A helix rich in glycine and alanine gives a binder few side chains to grip. The site considered here, on an acyl carrier protein from Rathayibacter, is such a surface, bordered by charged residues and followed by a loop. The binder, a nanobody, has to cover the shallow patches while accommodating the polar groups around them. All structures and effects described here come from computation, not from measurement.

Target sequence: MMTSATEIFSALVGRAGELLAEKGEAWATEDVPTIHTSLRDLRLDSMEQVELISDLEVQFRVEIDDHRMREARTVGDVCNAIAGETKNSDPVREDF

Starting nanobody: EVQLVESGGGLVQAGGSLRLSCVASGITLENSLNAWYRQPPGNERDWVATIGKDNTYYADSVKGRFTVSRDNAKNTLYLQMNSLEPEDTATYYCWDNSANIWGQGTLVTVSS

Predicted complex (target, then binder):
């Protein structure tokens, strides 16, 4: 599977936004996520964060490394973790 | 070039209805997360409604009165606004997640 950084970011933010909307919430305009946004600033509770990560793992057909996930602080960190697993699951590794 | 353009705003009497459109170019709205926000005069931009792939979501203040929809063939996001109240007066903006882009807004004025 060929996966771009933009695709991963868009999927993460899209799913997080939908989880917020399910509880009647949304980000303020200045709080719309970027790759630098802290995971806690997504305003998802712990169950919603698990759901977000699980949905992304299904979408990108990866299992995110537990160490990388424990160390992740920002949206970009999660995106990088997903990107790293897609490279590792390919029998022929592709670099930029 | 990626662009969102809102239209359909105007002056309407309380109790009336209005349909806003948001036409996208340079991106495809299908399967994206899209939203409508509004900015009342002198206030912050507030969330109104969100449409995802399969579901729609609404702020409590507009539930039952507003309906968000998407016509994928026309690459257009809609906001149907019924039973309008003076408090709905605002500039309405559409937003697309995939490009993280906003339209320039369309003004809705609801008079009593």

Numbering is sequential along each chain and follows no antibody scheme. In the starting model, binder L33, T50, Y57, N97 and S98 lie along the target helix between S10 and E22. The binder's framework residues Y37, R45, W47 and W102, with W95 of CDR3, meet the following loop between target G24 and V32.

## Mutant 1: L33Y/G52Y

With L33Y/G52Y, predicted binding goes up. In CDR1, Y33 keeps the leucine's packing on target G14 and G17 but gives up E18. In CDR2, where glycine made no stable contact, Y52 now lies against target G14, R15 and E18. Binder N55 gains a hydrogen bond to E18, while binder R45 leaves target T29. Flat rings plausibly suit a helix face left open by glycines, although the two contributions cannot be separated. Both mutations are carried forward.

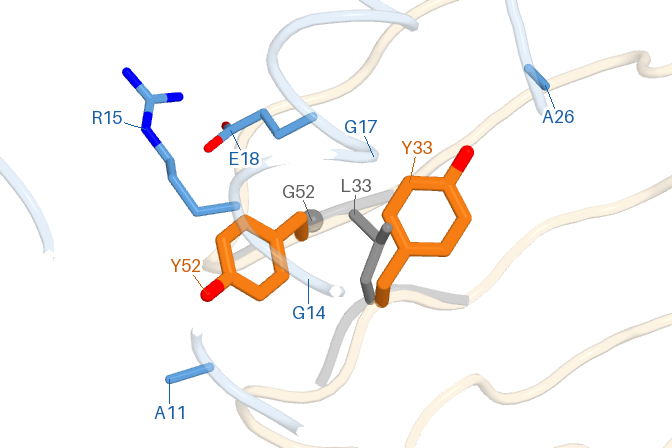
L33Y/G52Y near target G14, R15, G17 and E18, with old side chains in gray, new ones in orange and target residues in blue. These views use one predicted model apiece and draw its polar contacts as dashes; some don't hold up in repeat predictions, and the text doesn't count them.

## Mutant 2: N97F/S98H

Checked in silico, N97F/S98H looks like a major downgrade, with no reliable placement on the target. In CDR3, N97 had been hydrogen-bonded to the backbone of target S10, which binder S98 only grazed. Phenylalanine cannot make that bond, and two rings may crowd the helix. Neither mutation is kept.

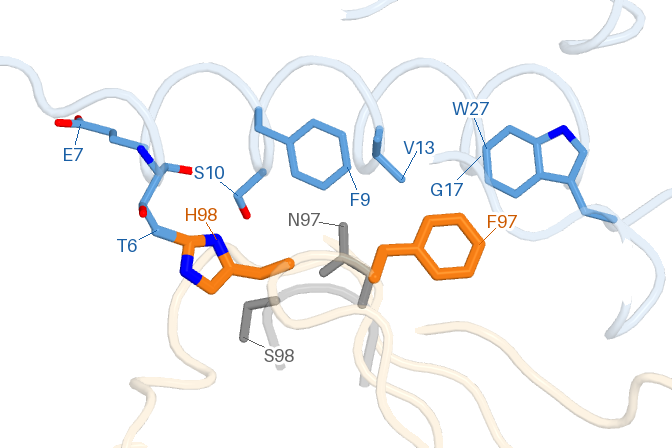
N97F/S98H near target F9, S10 and V13.

## Mutant 3: T50Y

Variant T50Y behaves in the model as a severely compromised binder and is dropped. The threonine in CDR2 packs on target A21, whereas the tyrosine mutant has no well-defined binding mode. There is probably too little room here for a large ring.

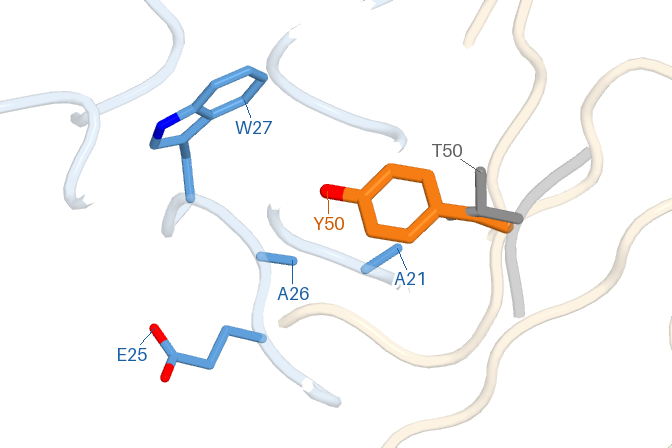
T50Y near target A21, E25, A26 and W27.

## Mutant 4: Y52T/W95M

The Y52T/W95M variant is predicted to lose much of its affinity, and it cannot be docked with confidence. It replaces both the ring on target G14, R15 and E18 and the CDR3 tryptophan on target V32. Either change could be responsible, and the pair is discarded.

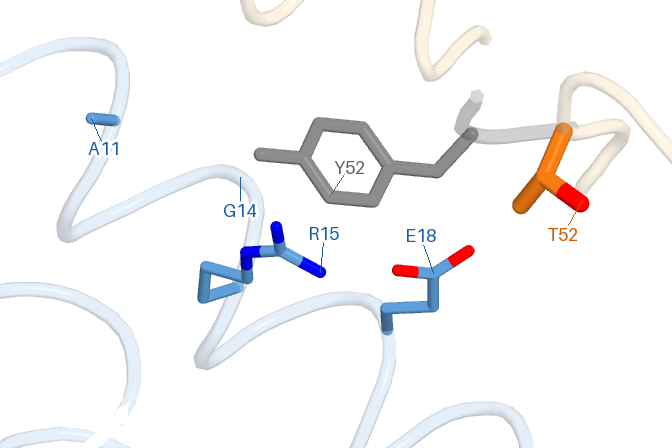
Y52T near target G14, R15 and E18.

## Mutant 5: T50V/Y52D

Once T50V/Y52D is introduced, the modelled interaction weakens sharply and no dependable complex emerges. Valine is close in size to the threonine on target A21. Aspartate, however, swaps a broad ring for a negative charge near target E18, making it the likelier cause, though this is not isolated. Neither is retained.

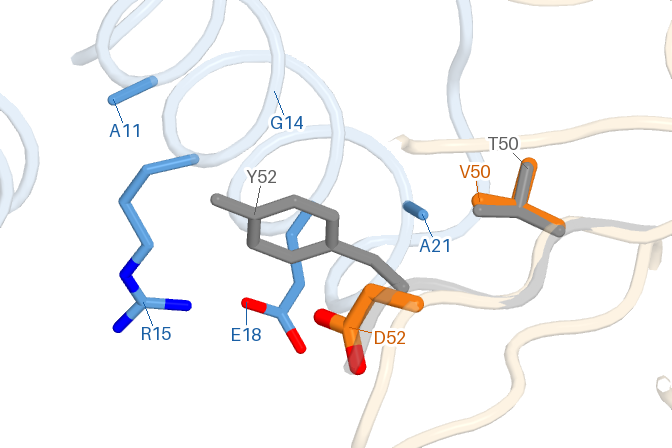
T50V/Y52D laid onto the earlier design's pose, near target G14, R15, E18 and A21.

## Mutant 6: K53Y/S98A

The K53Y/S98A variant's predicted binding far outperforms that of the best design so far. Binder A98 packs on target S10, which the serine only brushed, and the hydrogen bond from binder N97 moves from the backbone of S10 to that of V13. Position 53 in CDR2 makes only glancing contact with target Q59, before and after. The contacts suggest that a small methyl group helps CDR3 settle against the helix, but the gain belongs to the pair, and both are carried forward.

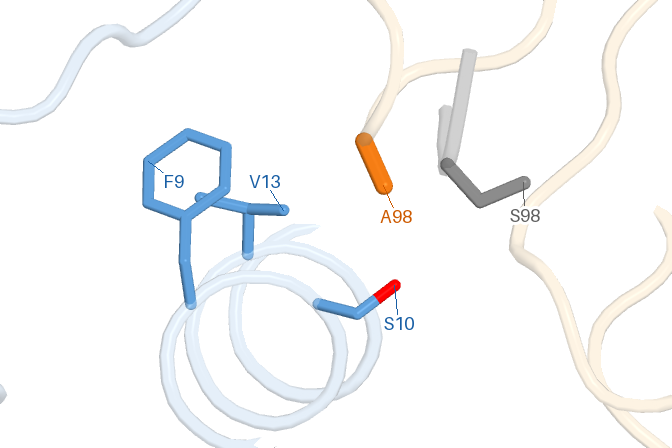
S98A near target F9, S10 and V13.

## Mutant 7: Y33L/A99G

With Y33L/A99G, predicted binding falls steeply, leaving no credible docked arrangement. The mutant loses the ring on target G14 and G17. Binder A99 has no stable target contact, though glycine there could loosen CDR3. Both mutations are set aside.

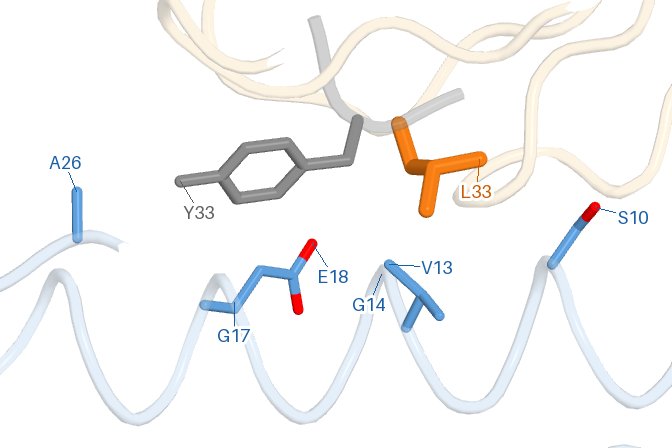
Y33L near target G14, G17 and E18.

## Mutant 8: Y52M

Evaluated computationally, Y52M looks like a large step down and is not kept. The binder's position on the target becomes uncertain. This single mutation suggests that hydrophobic character is not enough at position 52: a flexible methionine apparently cannot reproduce the tyrosine's broad contact with target G14, R15 and E18.

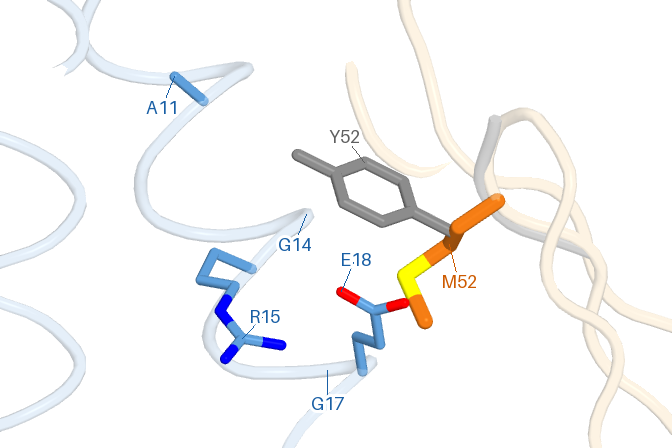
Y52M laid onto the earlier design's pose, near target G14, R15 and E18.

## Mutant 9: W95M

Variant W95M behaves in the model as an improved binder and is carried forward. The tryptophan, by now touching target W27 as well as V32, gives way to a methionine that packs only on V32. Binder T50 regains its contact with target A21, so the slimmer side chain may let the nanobody seat more comfortably. This also points to Y52T as the liability in mutant 4, although the background has since changed.

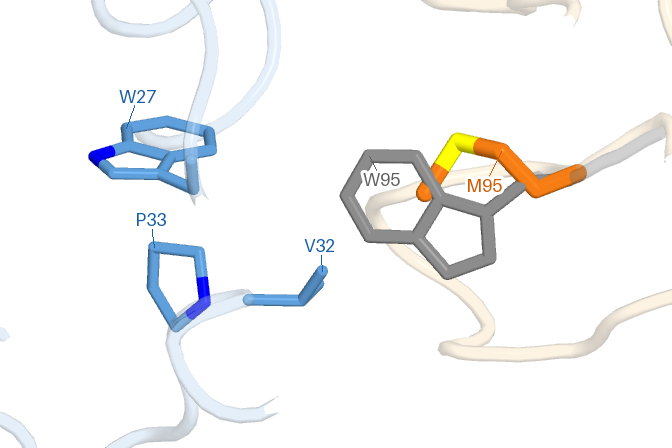
W95M near target W27, V32 and P33.

## Mutant 10: Y33L

The Y33L variant is expected to lose affinity heavily and is dropped. Binder Y33 now packs only on target G17, yet without it no stable placement is found. Leucine did contact this helix in the starting design, so the ring seems to matter in the interface as it has since developed, perhaps by covering the space over the glycine.

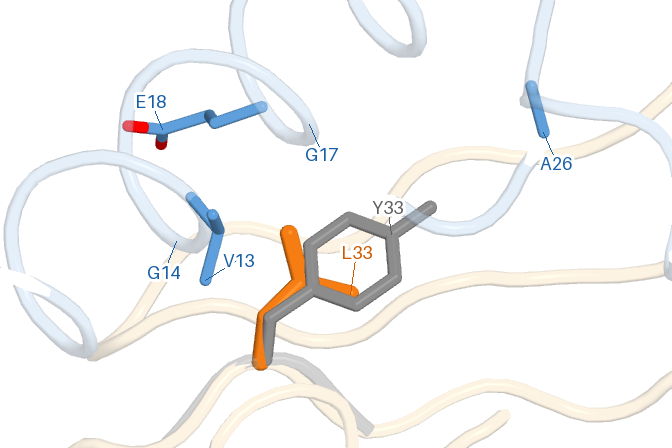
Y33L laid onto the earlier design's pose, near target G14, G17 and E18.

## Mutant 11: Y33I/Y52F

Once Y33I/Y52F is introduced, the computed interaction becomes far weaker and its geometry is unresolved. Isoleucine removes the ring over target G17. Phenylalanine keeps a ring at binder position 52 but lacks the hydroxyl of Y52, which at this stage hydrogen-bonds to the backbone of target R15. Since changing position 33 can be damaging alone, the value of that hydroxyl remains open. Neither mutation is kept.

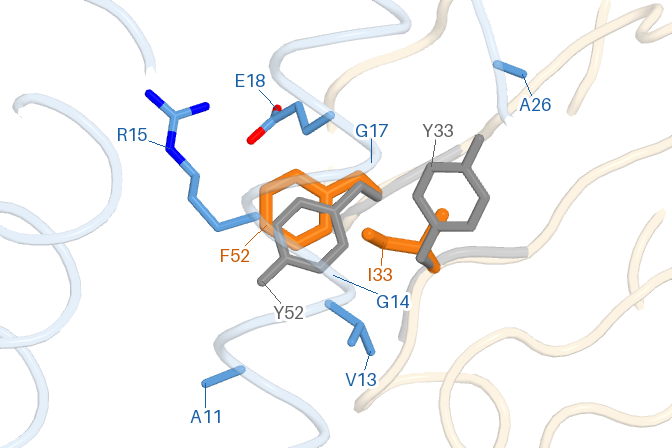
Y33I/Y52F laid onto the earlier design's pose, near target G14, R15, G17 and E18.

## Mutant 12: Y52S/Y57L

The Y52S/Y57L variant's predicted binding falls far short of the best design so far, with no trustworthy complex. Both CDR2 tyrosines had packed on target E18, with Y57 also hydrogen-bonding to it and extending over target A21 and E22. Serine offers little surface and leucine has no hydrogen-bonding group in its side chain. The pair is discarded.

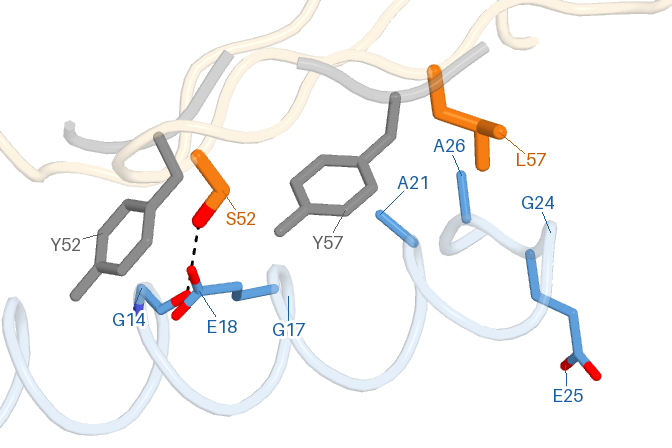
Y52S/Y57L near target G14, E18, A21 and E25.

## Mutant 13: A98Y

With A98Y, predicted binding goes down markedly, and alanine stays. The tyrosine keeps the packing on target S10 and also reaches target T6, so the contacts alone do not explain the loss. The extra bulk may disturb how CDR3 sits on the helix, which would also fit the result for histidine in mutant 2.

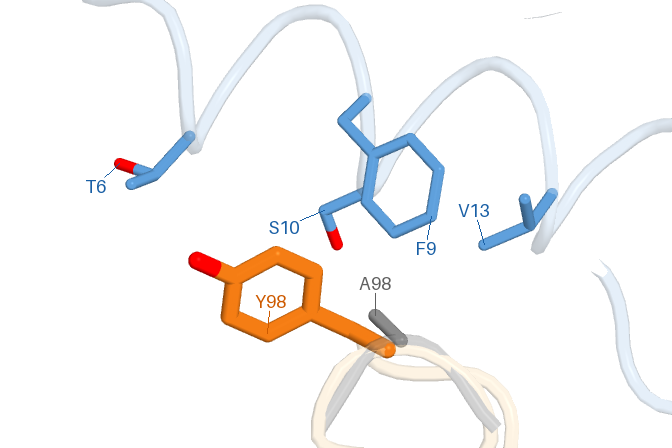
A98Y near target T6, F9, S10 and V13.

## Mutant 14: Y52T/A98S

Checked in silico, Y52T/A98S looks like a substantial downgrade and yields no convincing binding mode. Threonine is probably too short to span target G14, R15 and E18, while serine restores a polar group where alanine packed on target S10. Their shares of the loss are unknown, and neither is retained.

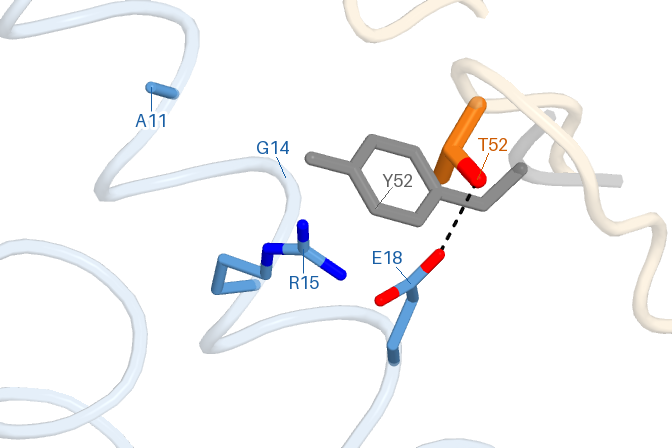
Y52T near target A11, G14, R15 and E18.

## Mutant 15: Y52A/N55S

Variant Y52A/N55S is modelled as a badly compromised binder that cannot be placed reliably. Alanine removes the ring and its hydrogen bond to the backbone of target R15. Serine shortens the CDR2 side chain that bonded to target E18. Both changes plausibly loosen the hold on this stretch of helix, and both are dropped.

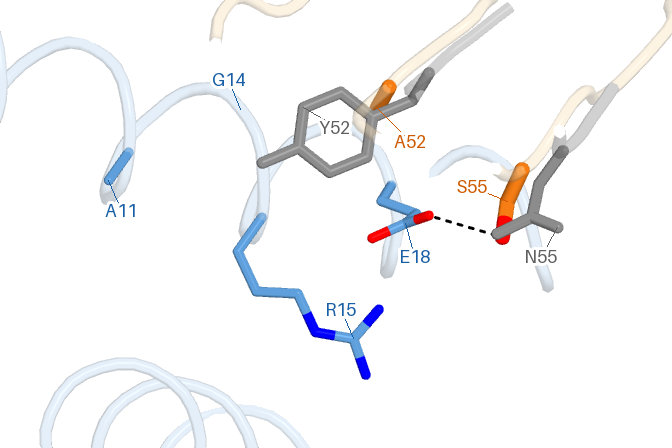
Y52A/N55S near target G14, R15 and E18.

## Mutant 16: Y57H

The Y57H variant loses a great deal of predicted affinity and is not kept. Histidine still packs on target A21 but gives up the hydrogen bond to E18 and the packing on E18 and E22. Binder Y33 picks up target V13 and W27, while binder T50 leaves A21, Y52 stops packing on R15, and N97 loses its bond to the V13 backbone. The shorter ring apparently cannot reach the glutamates, and the wider interface shifts.

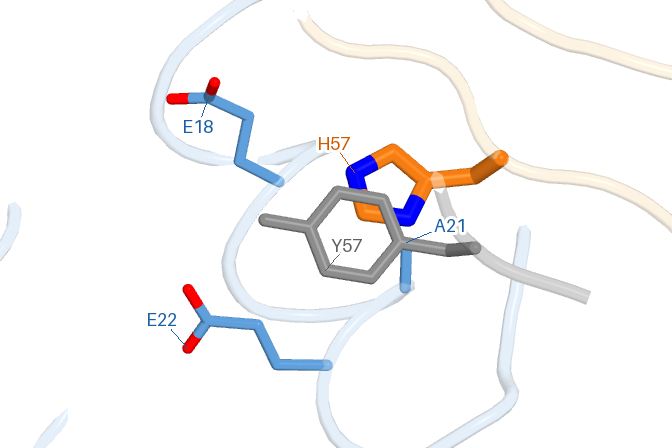
Y57H near target E18, A21 and E22.

## Mutant 17: Y33L/Y53K

Once Y33L/Y53K is introduced, the predicted interaction weakens greatly and the nanobody moves to a different part of the target. L33 packs on target V50 and S54 instead of G17. K53, replacing a tyrosine with no stable contact, forms salt bridges with target E57 and D66 and a hydrogen bond to the backbone of target I64. Binder W47, M95 and N97 lose their contacts with target E25, V32 and V13, respectively. The new charge pairs do not appear to compensate, but Y33L is harmful alone, so the lysine's effect is unclear. Neither reversion is kept.

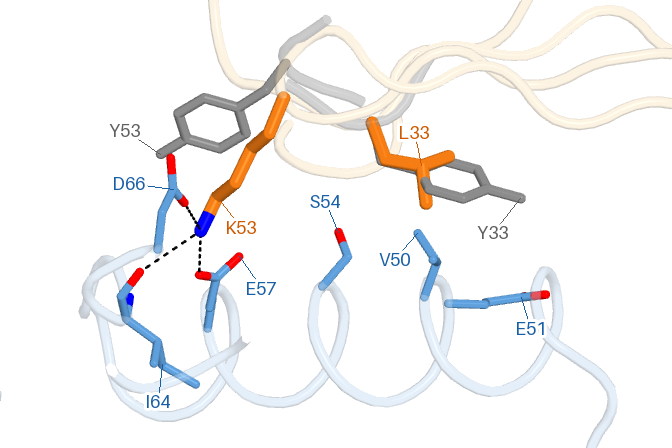
Y33L/Y53K with the old binder laid onto the new pose, near target V50, S54, E57, I64 and D66.

## Mutant 18: Y57N/N100Y

The Y57N/N100Y variant's computed binding greatly underperforms the best design so far, and its placement is uncertain. Asparagine is polar but lacks the tyrosine's reach across target E18, A21 and E22, consistent with the histidine result. In CDR3, a bulky ring replaces the asparagine that packed on target V32, with an effect that cannot be separated. The pair is discarded.

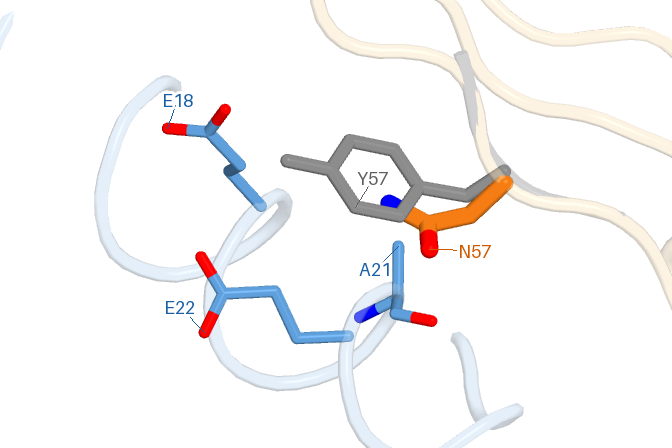
Y57N laid onto the earlier design's pose, near target E18, A21 and E22.

## The resulting design

The best design overall is mutant 9, which carries L33Y/G52Y/K53Y/W95M/S98A. It is predicted to bind far better than the starting nanobody, and its interface is modelled with confidence.

Final nanobody: EVQLVESGGGLVQAGGSLRLSCVASGITLENSYNAWYRQPPGNERDWVATIYYDNTYYADSVKGRFTVSRDNAKNTLYLQMNSLEPEDTATYYCMDNAANIWGQGTLVTVSS

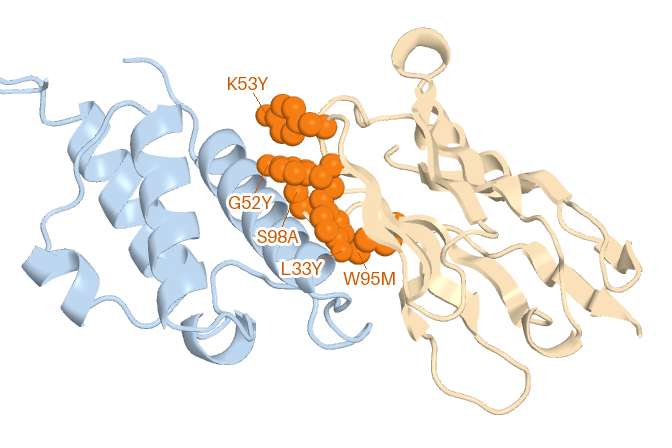
The whole final complex, with the target in pale blue, the binder in pale orange and the side chains that differ from the start as orange spheres.

## What the target asks of a binder

The predictions favor tyrosines along the target helix. Binder Y33 covers G17, Y52 spans G14, R15 and E18 and bonds to the R15 backbone, and Y57 lies over E18, A21 and E22. Each is supported by a single mutation that sharply lowers predicted binding. Target E18 also accepts hydrogen bonds from binder Y57 and N55.

Elsewhere the predictions favor modest side chains: threonine at binder position 50 against target A21, alanine at 98 against S10, and methionine in preference to tryptophan at 95 against V32. Binder N97 bonds to the target V13 backbone and N100 packs on V32, though neither was varied alone, nor was Y53, which has no stable contact. The framework holds the target loop, with Y37 bonded to the W27 backbone, W47 spanning A21 and G24 to A26, and R45 and W102 on T29.

The changes to avoid, according to these models, are smaller or aliphatic replacements for the tyrosines at 33, 52 and 57, and large rings at 50 or 98. Added contacts help only if the binder still fits closely along the helix.